# Editing a nanobody against UPF0102 protein HCT46_00805

The target is UPF0102 protein HCT46_00805 from Entomospira.

Target sequence: MKVFTINISKKRGQQGEDFAATFLSKMGIKIIERNFKSVYGEVDIIGEVNHECLAFIEVKSWSTYQFSDLEYSISTRKRKRIIQTSHIYLLEHPEFELYQIRYDILFLTWRSKQLNYITNAFEGDGTPR

Starting nanobody, numbered sequentially along the chain: QLQLVESGGGLVQAGGSLRLSCTASGSTGDMGWFRQGPGKEREFVASIRRIGREPYYADSVKGRFTISRDNAKNTLYLQMNSLKSEDTAVYYCAAKLLLSPNPNSRHWGKGTRVTVSS

Folding the sequences together gives this model.
Amino acid sequence: MKVFTINISKKRGQQGEDFAATFLSKMGIKIIERNFKSVYGEVDIIGEVNHECLAFIEVKSWSTYQFSDLEYSISTRKRKRIIQTSHIYLLEHPEFELYQIRYDILFLTWRSKQLNYITNAFEGDGTPR
Amino acid sequence: QLQLVESGGGLVQAGGSLRLSCTASGSTGDMGWFRQGPGKEREFVASIRRIGREPYYADSVKGRFTISRDNAKNTLYLQMNSLKSEDTAVYYCAAKLLLSPNPNSRHWGKGTRVTVSS
């Protein structure tokens, strides 16, 4: 698990997911798909990392300022839906069948004007890291 | 423990051909090839399922490389034709365990070096 924190200058009205996608691209993550939906749920951003890893990224907007609590705020049910949706995506996209899979969370904290990106935020069985 | 042993690497002139092999110590699920060039990150080359579906190739090797497997011999192959200097890399065999529910159950070989000279 790695945590990346930056200050943001996003103005009111800007869509947070678009800002998150721009940040991820600047980190060298290739955006493969956004807002992928399955019968189980949806994943906000799917990114390719280092030509061998596929990251399923949840984007959350929060007004809270206590970062250390944010990585556990995603419910067990939400984590399971993300994992199930990722399995559907992989079945539909055989080009990624040998890729390593990870689940990331990106928090946009508007009150403190911070972006916190947490890689490997939870395991494929839903266990938080 | 699943072991993967690559062979068939070597020095070859641009435009030439080389055939890589990877032998697994037991039955595997999906298999594939990755490569790491000098000063570069490891990247996907090609993959093939144990049964049925067409192989997948990275755009950079489509039409030049052919992946295949012989399940009776637990062996994966990569036929590399029309080789370019950009194909110079250590080539790694990768496989998933046949019966593992873990999506990150990928195993790696030690790699075989391919050098393409002009």

Every structure and binding effect here is a computational prediction, and nothing has been measured.

Design 1. We begin with Gly32→Glu + Asn104→Phe, at the end of the binder's first binding loop, CDR1, and within its third, CDR3. The parent, meaning the best design so far, is the starting nanobody, which has no reliable placement on the target and so no contacts we can trust. The pair is predicted to be harmful. The variant's placement is also uncertain, and we keep the parent.

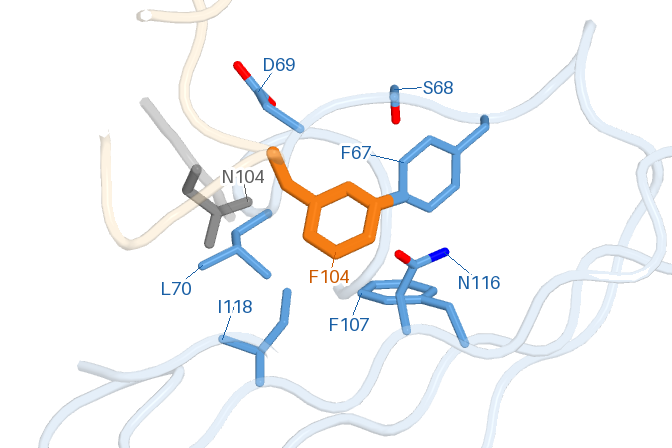
Asn104→Phe, with the parent laid onto the new pose, shows the old side chain in gray, the new in orange, and target Phe67, Ser68, Asp69, Leu70 and Phe107 in blue. The close-ups each come from a single predicted structure, whose polar contacts are dashed; only those that persist from model to model count as bonds in the text.

Design 2. Tyr56→Asn + Asn104→Phe removes an aromatic ring at the edge of CDR2 and adds one in CDR3. This is a poorer predicted binder, with no dependable contacts to tell us why.

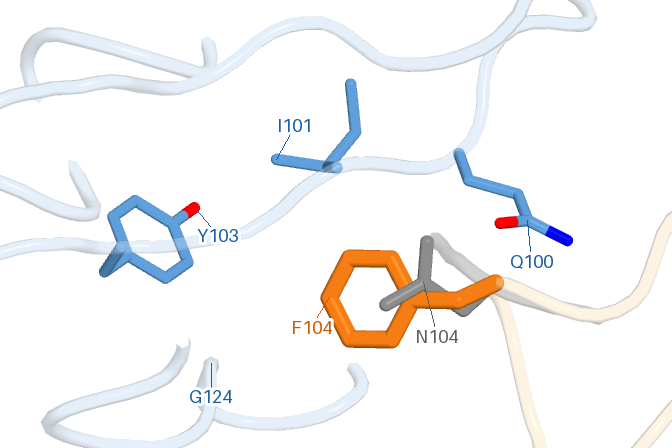
Asn104→Phe is shown with target Gln100, Ile101, Tyr103 and Gly124.

Design 3. Lys96→Val + Asn104→Tyr takes a positive charge out of CDR3 and puts in a ring. The edits are predicted to destabilize the complex, whose geometry remains unsettled.

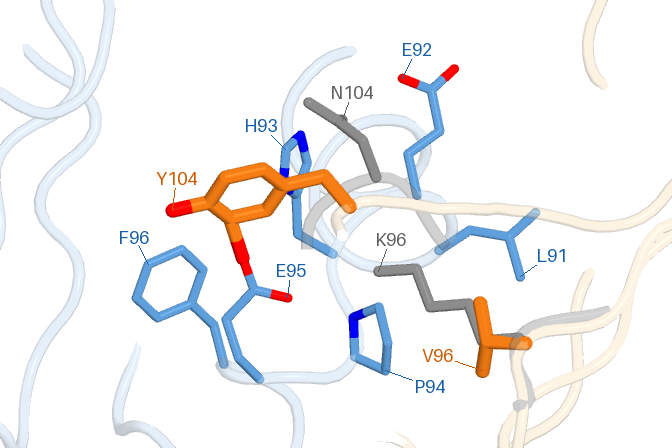
Lys96→Val + Asn104→Tyr appears with target Leu91 through Phe96, the parent overlaid on the new pose.

Design 4. Arg53→Leu + Asn102→Asp shifts both CDR2 and CDR3 toward negative charge. The change is predicted to be harmless but brings no gain. There is still no trustworthy pose, and the parent stays.

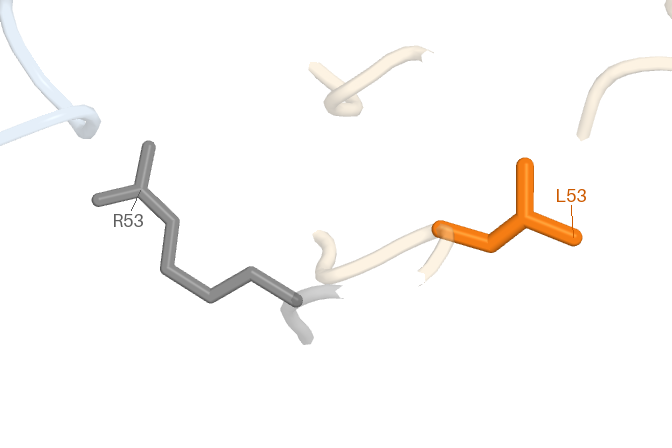
Arg53→Leu is shown with the parent overlaid on the new pose and no target residue close enough to draw.

Design 5. Arg49→Leu + Asn104→Ile replaces polar side chains in CDR2 and CDR3 with aliphatic ones. We get a poorer predicted binder, and the added hydrophobic surface finds no definite site.

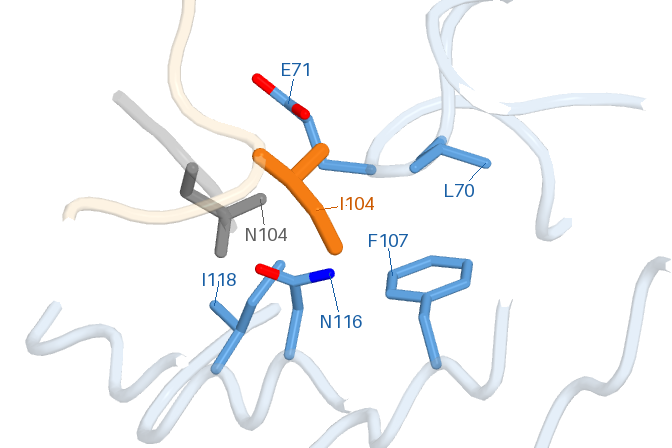
Asn104→Ile appears with target Leu70, Glu71, Phe107, Asn116 and Ile118, the parent overlaid on the new pose.

Design 6. In CDR1, Asp30→His + Gly32→Ile removes an acid and adds bulk. This is predicted to be harmful, though the structure is too uncertain to supply a reason.

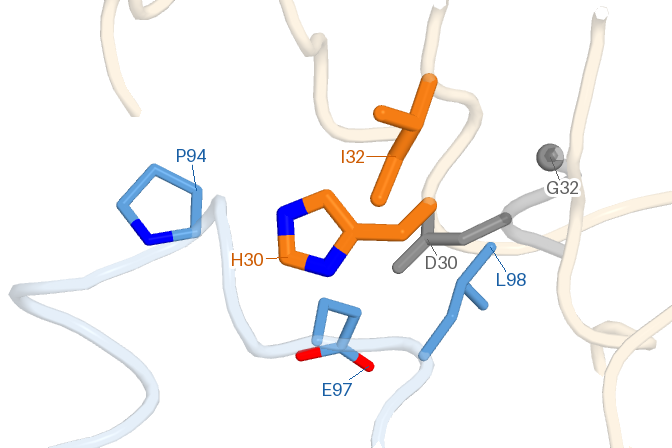
Asp30→His + Gly32→Ile is shown with target Pro94, Glu97 and Leu98.

Design 7. Ile48→Arg + Asn104→Met puts a charge near the start of CDR2 and a flexible nonpolar chain in CDR3. Together they are predicted to destabilize the complex. Where the binder sits is still unclear.

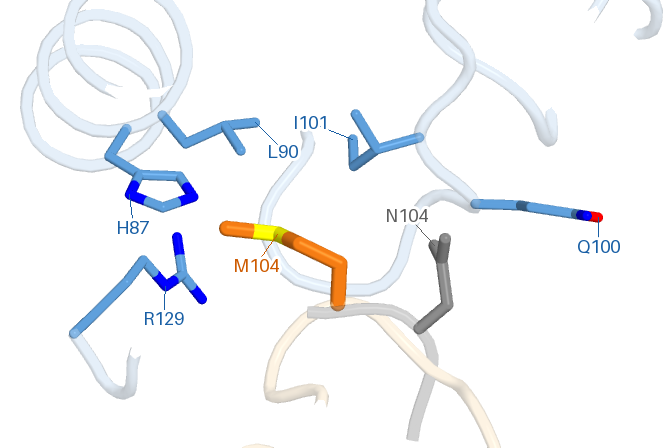
Asn104→Met is shown with target His87, Leu90, Gln100, Ile101 and Arg129.

Design 8. Gly32→Val + Asn104→Tyr enlarges the two positions edited in design 1. The result is a poorer predicted binder, again without a reliable interface to interpret.

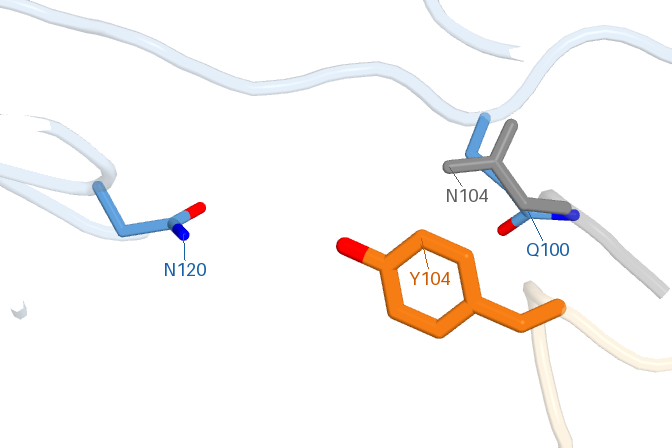
Asn104→Tyr appears with target Gln100 and Asn120, the parent overlaid on the new pose.

Design 9. Ser47→Glu + Arg53→Gly makes the CDR2 region more acidic. The pair is predicted to be harmful, and the pose stays undetermined. The starting nanobody remains the parent.

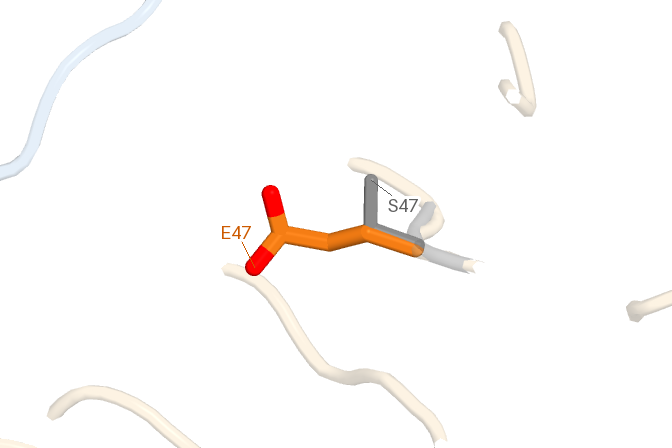
Ser47→Glu is shown with the parent overlaid on the new pose and no target residue within drawing range.

Design 10. Asp30→Val + Pro103→Ile puts branched hydrophobic side chains in CDR1 and CDR3, replacing residues with no established partners. It is a far better predicted binder and becomes the parent. We can now read contacts: binder Val30 rests against target Leu98, and binder Ile103 nestles among target His87, Leu90 and Ile101. Covering these largely nonpolar surfaces probably anchors the nanobody, whereas burying an aspartate against leucine would be costly. Because the edits come together, we cannot divide the credit.

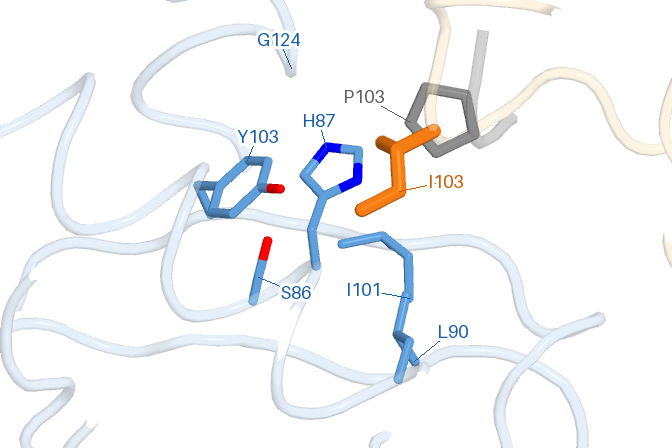
Pro103→Ile is shown with target Ser86, His87, Leu90, Ile101 and Tyr103.

Design 11. Next is Tyr56→His + Ile103→Lys. In the parent, the tyrosine lies against target Pro94 and Glu95, and the isoleucine against target His87, Leu90 and Ile101. The edits are predicted to destabilize the complex and are dropped. Binder His56 keeps the tyrosine's partners, but Lys103 holds no lasting contact. Binder Arg42 also loses its salt bridge and packing with target Glu52, and binder Asn104 its packing against target Gln100. The likelier culprit is the lysine, a charged residue offered to a hydrophobic patch.

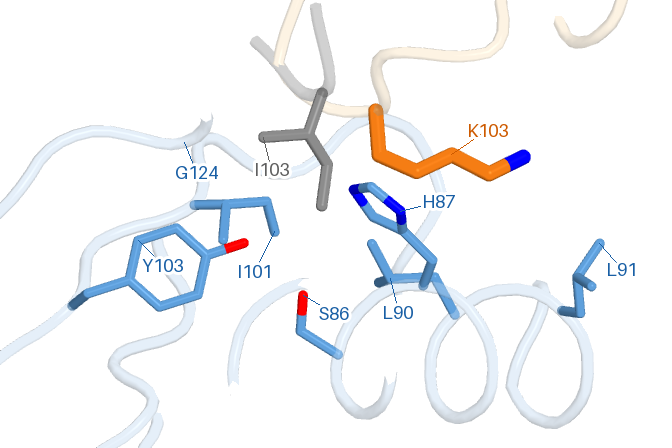
Ile103→Lys is shown with target His87, Leu90, Leu91, Ile101 and Tyr103.

Design 12. Pro55→Thr + Asn102→Asp alters CDR2 and CDR3 residues that do not consistently touch the target. The pair is predicted to be helpful and is carried forward. Neither new residue engages the target, but the binder's framework contacts rearrange. Binder Phe34 moves from target Tyr99 to Glu52, and binder Glu41 from target His51 to Asn50. Binder Phe44 gives up target Glu95 and gains a hydrogen bond between its backbone and that of target His51. An indirect effect on loop shape or seating is plausible.

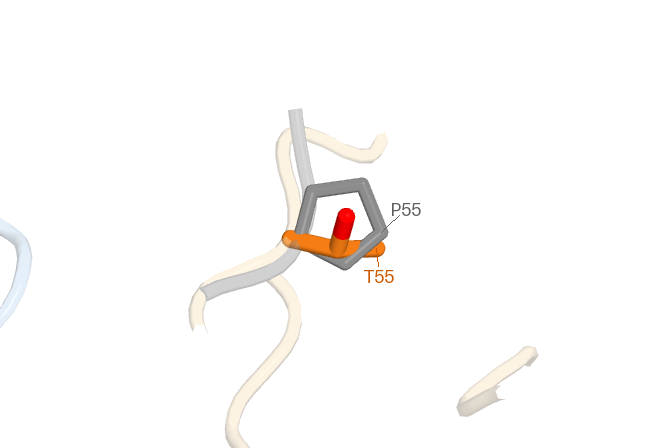
Pro55→Thr is shown with the parent overlaid on the new pose and no target residue near enough to draw.

Design 13. Now consider Gly32→Met + Asn104→Asp. The glycine only grazes target Leu98, while the asparagine lies against target Gln100 and Ile101, hydrogen bonding to the former and to the backbone of the latter. The edits are predicted to destabilize the complex severely, and the binder can no longer be placed reliably. Aspartate lacks the amide's hydrogen bond donor, and methionine may crowd its surroundings, so either could be responsible.

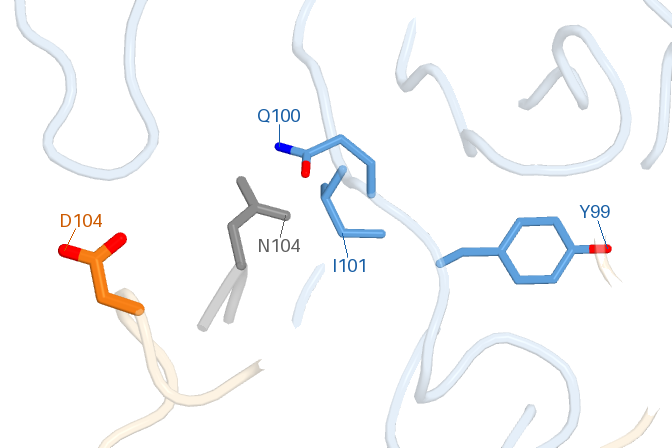
Asn104→Asp appears with target Tyr99, Gln100 and Ile101, the variant laid onto the parent's pose.

Design 14. Gly32→Ser + Arg106→Val changes that same glycine and a CDR3 arginine. The arginine stretches along target Leu98, Tyr99 and Gln100, hydrogen bonding to the Leu98 backbone and to Gln100. This is a far poorer predicted binder, with no dependable pose. Valine has neither arginine's reach nor its polar tip, which could explain the loss, although the serine may contribute.

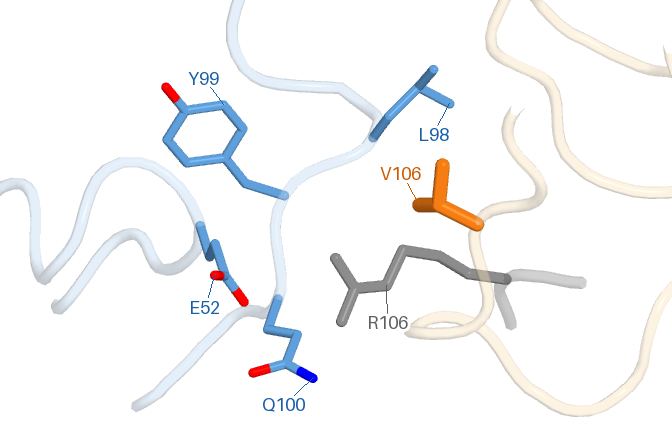
Arg106→Val is shown with target Glu52, Leu98, Tyr99 and Gln100.

Design 15. Arg53→Leu + Leu99→Gly + Ser105→Gly edits one CDR2 residue and two in CDR3, none in sustained contact with the target. The trio is predicted to stabilize the complex and gives us a new parent. The replacements make no lasting contacts either, so contacts do not explain the gain. Perhaps the glycines let CDR3 bend with less strain.

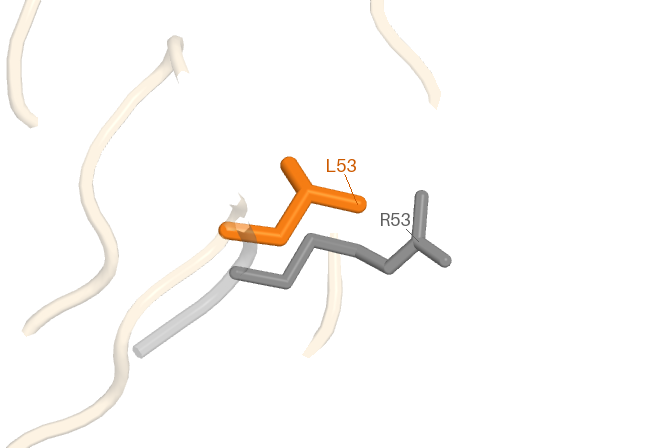
Arg53→Leu is shown with no target residue close enough to draw.

Design 16. Gly32→Ile + Ala95→Tyr enlarges small residues at the bases of CDR1 and CDR3, both just brushing target Leu98. The change is predicted to be very harmful, and the defined pose disappears. There may be too little room for these side chains between the nanobody and that leucine.

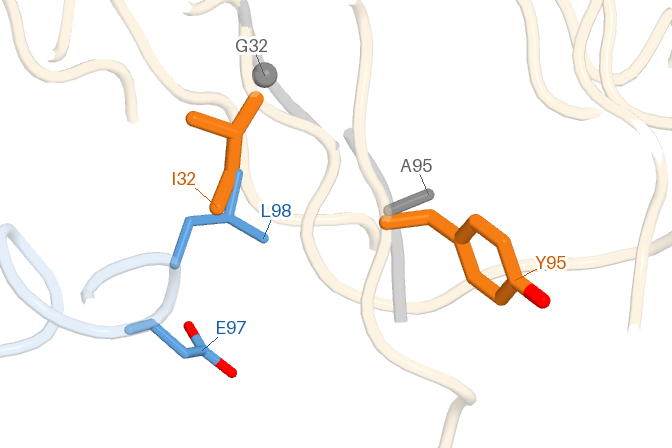
Gly32→Ile + Ala95→Tyr appears with target Glu97 and Leu98, the variant laid onto the parent's pose.

Design 17. Ser47→Arg + Ala94→Lys puts long, positive side chains at the bases of CDR2 and CDR3, where the old residues lightly touch target Leu98. We get a far poorer predicted binder. Yet binder Arg47 meets target Glu97 in a salt bridge, and binder Lys94 lies against target Leu98 and hydrogen bonds to its backbone. The pose shifts: binder Phe34 returns from target Glu52 to Tyr99, binder Glu41 bonds to target His51, and binder Phe44 loses both target His51 and Tyr99. The new contacts apparently cannot pay for reseating the framework.

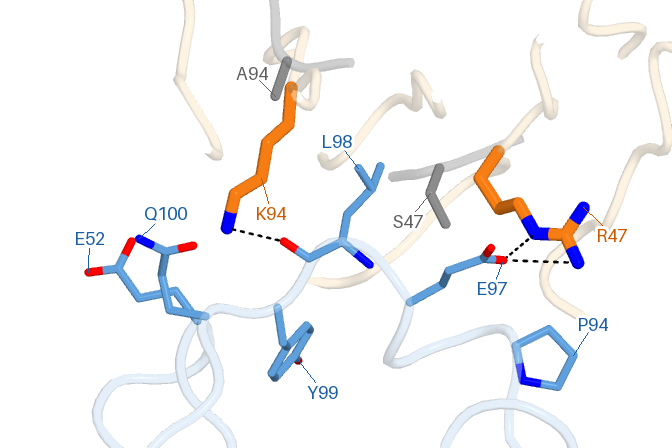
Ser47→Arg + Ala94→Lys is shown with target Glu52, Pro94, Glu97, Leu98, Tyr99 and Gln100.

Design 18. Met31→Tyr + Tyr56→Asp replaces a CDR1 methionine that skims target Leu98 and the tyrosine resting on target Pro94 and Glu95. The pair is predicted to destabilize the complex greatly, leaving no credible placement. Histidine preserved the packing at position 56, whereas aspartate has no ring and may repel target Glu95. A bulky Tyr31 could also disturb the nanobody's core.

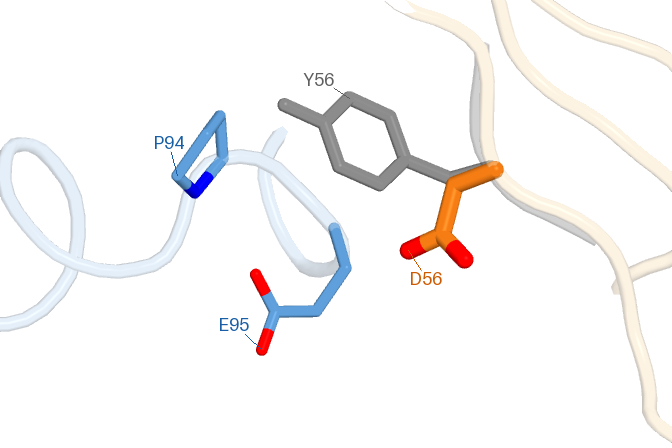
Tyr56→Asp appears with target Pro94 and Glu95, the variant laid onto the parent's pose.

The best overall is design 15, a far better predicted binder than the start, with a confidently modelled interface. It carries Asp30→Val + Arg53→Leu + Pro55→Thr + Leu99→Gly + Asn102→Asp + Pro103→Ile + Ser105→Gly.

Final sequence: QLQLVESGGGLVQAGGSLRLSCTASGSTGVMGWFRQGPGKEREFVASIRRIGLETYYADSVKGRFTISRDNAKNTLYLQMNSLKSEDTAVYYCAAKLLGSPDINGRHWGKGTRVTVSS

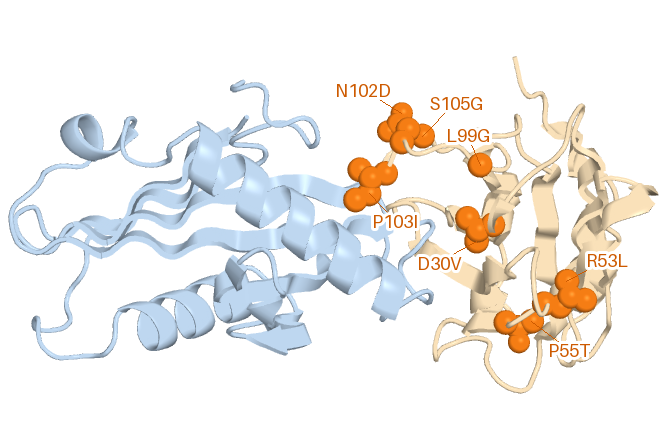
The final complex shows the target in pale blue and the binder in pale orange, with side chains that differ from the start as orange spheres.

So what does this target want? The predictions favor branched hydrophobic side chains at two binder positions: Val30 against target Glu97 and Leu98, and Ile103 where the target's helical His87 and Leu90 meet its strand residue Ile101. Binder aromatics extend the interface, with Phe34 on target Glu52 and Leu98, Tyr56 on target Pro94 and Glu95, and Phe44 on target Tyr99 while its backbone bonds to target His51.

They also favor well-placed positive charges and hydrogen bonding groups. Binder Arg42 and Arg106 pair with target Glu52, and binder Arg49 with target Glu97. Binder Lys96, Arg106 and Asn104 bond to the target backbone at Glu97, Leu98 and Ile101 respectively, and Arg106 and Asn104 also bond to target Gln100.

Since no edit is tested alone, the cautions are inferences. The predictions argue against lysine at binder position 103, an acid at 56 or 104, and a short nonpolar residue at 106. Around target Leu98, they favor leaving binder Met31 in place and keeping Gly32, Ser47, Ala94 and Ala95 small, even when a longer side chain offers a new salt bridge.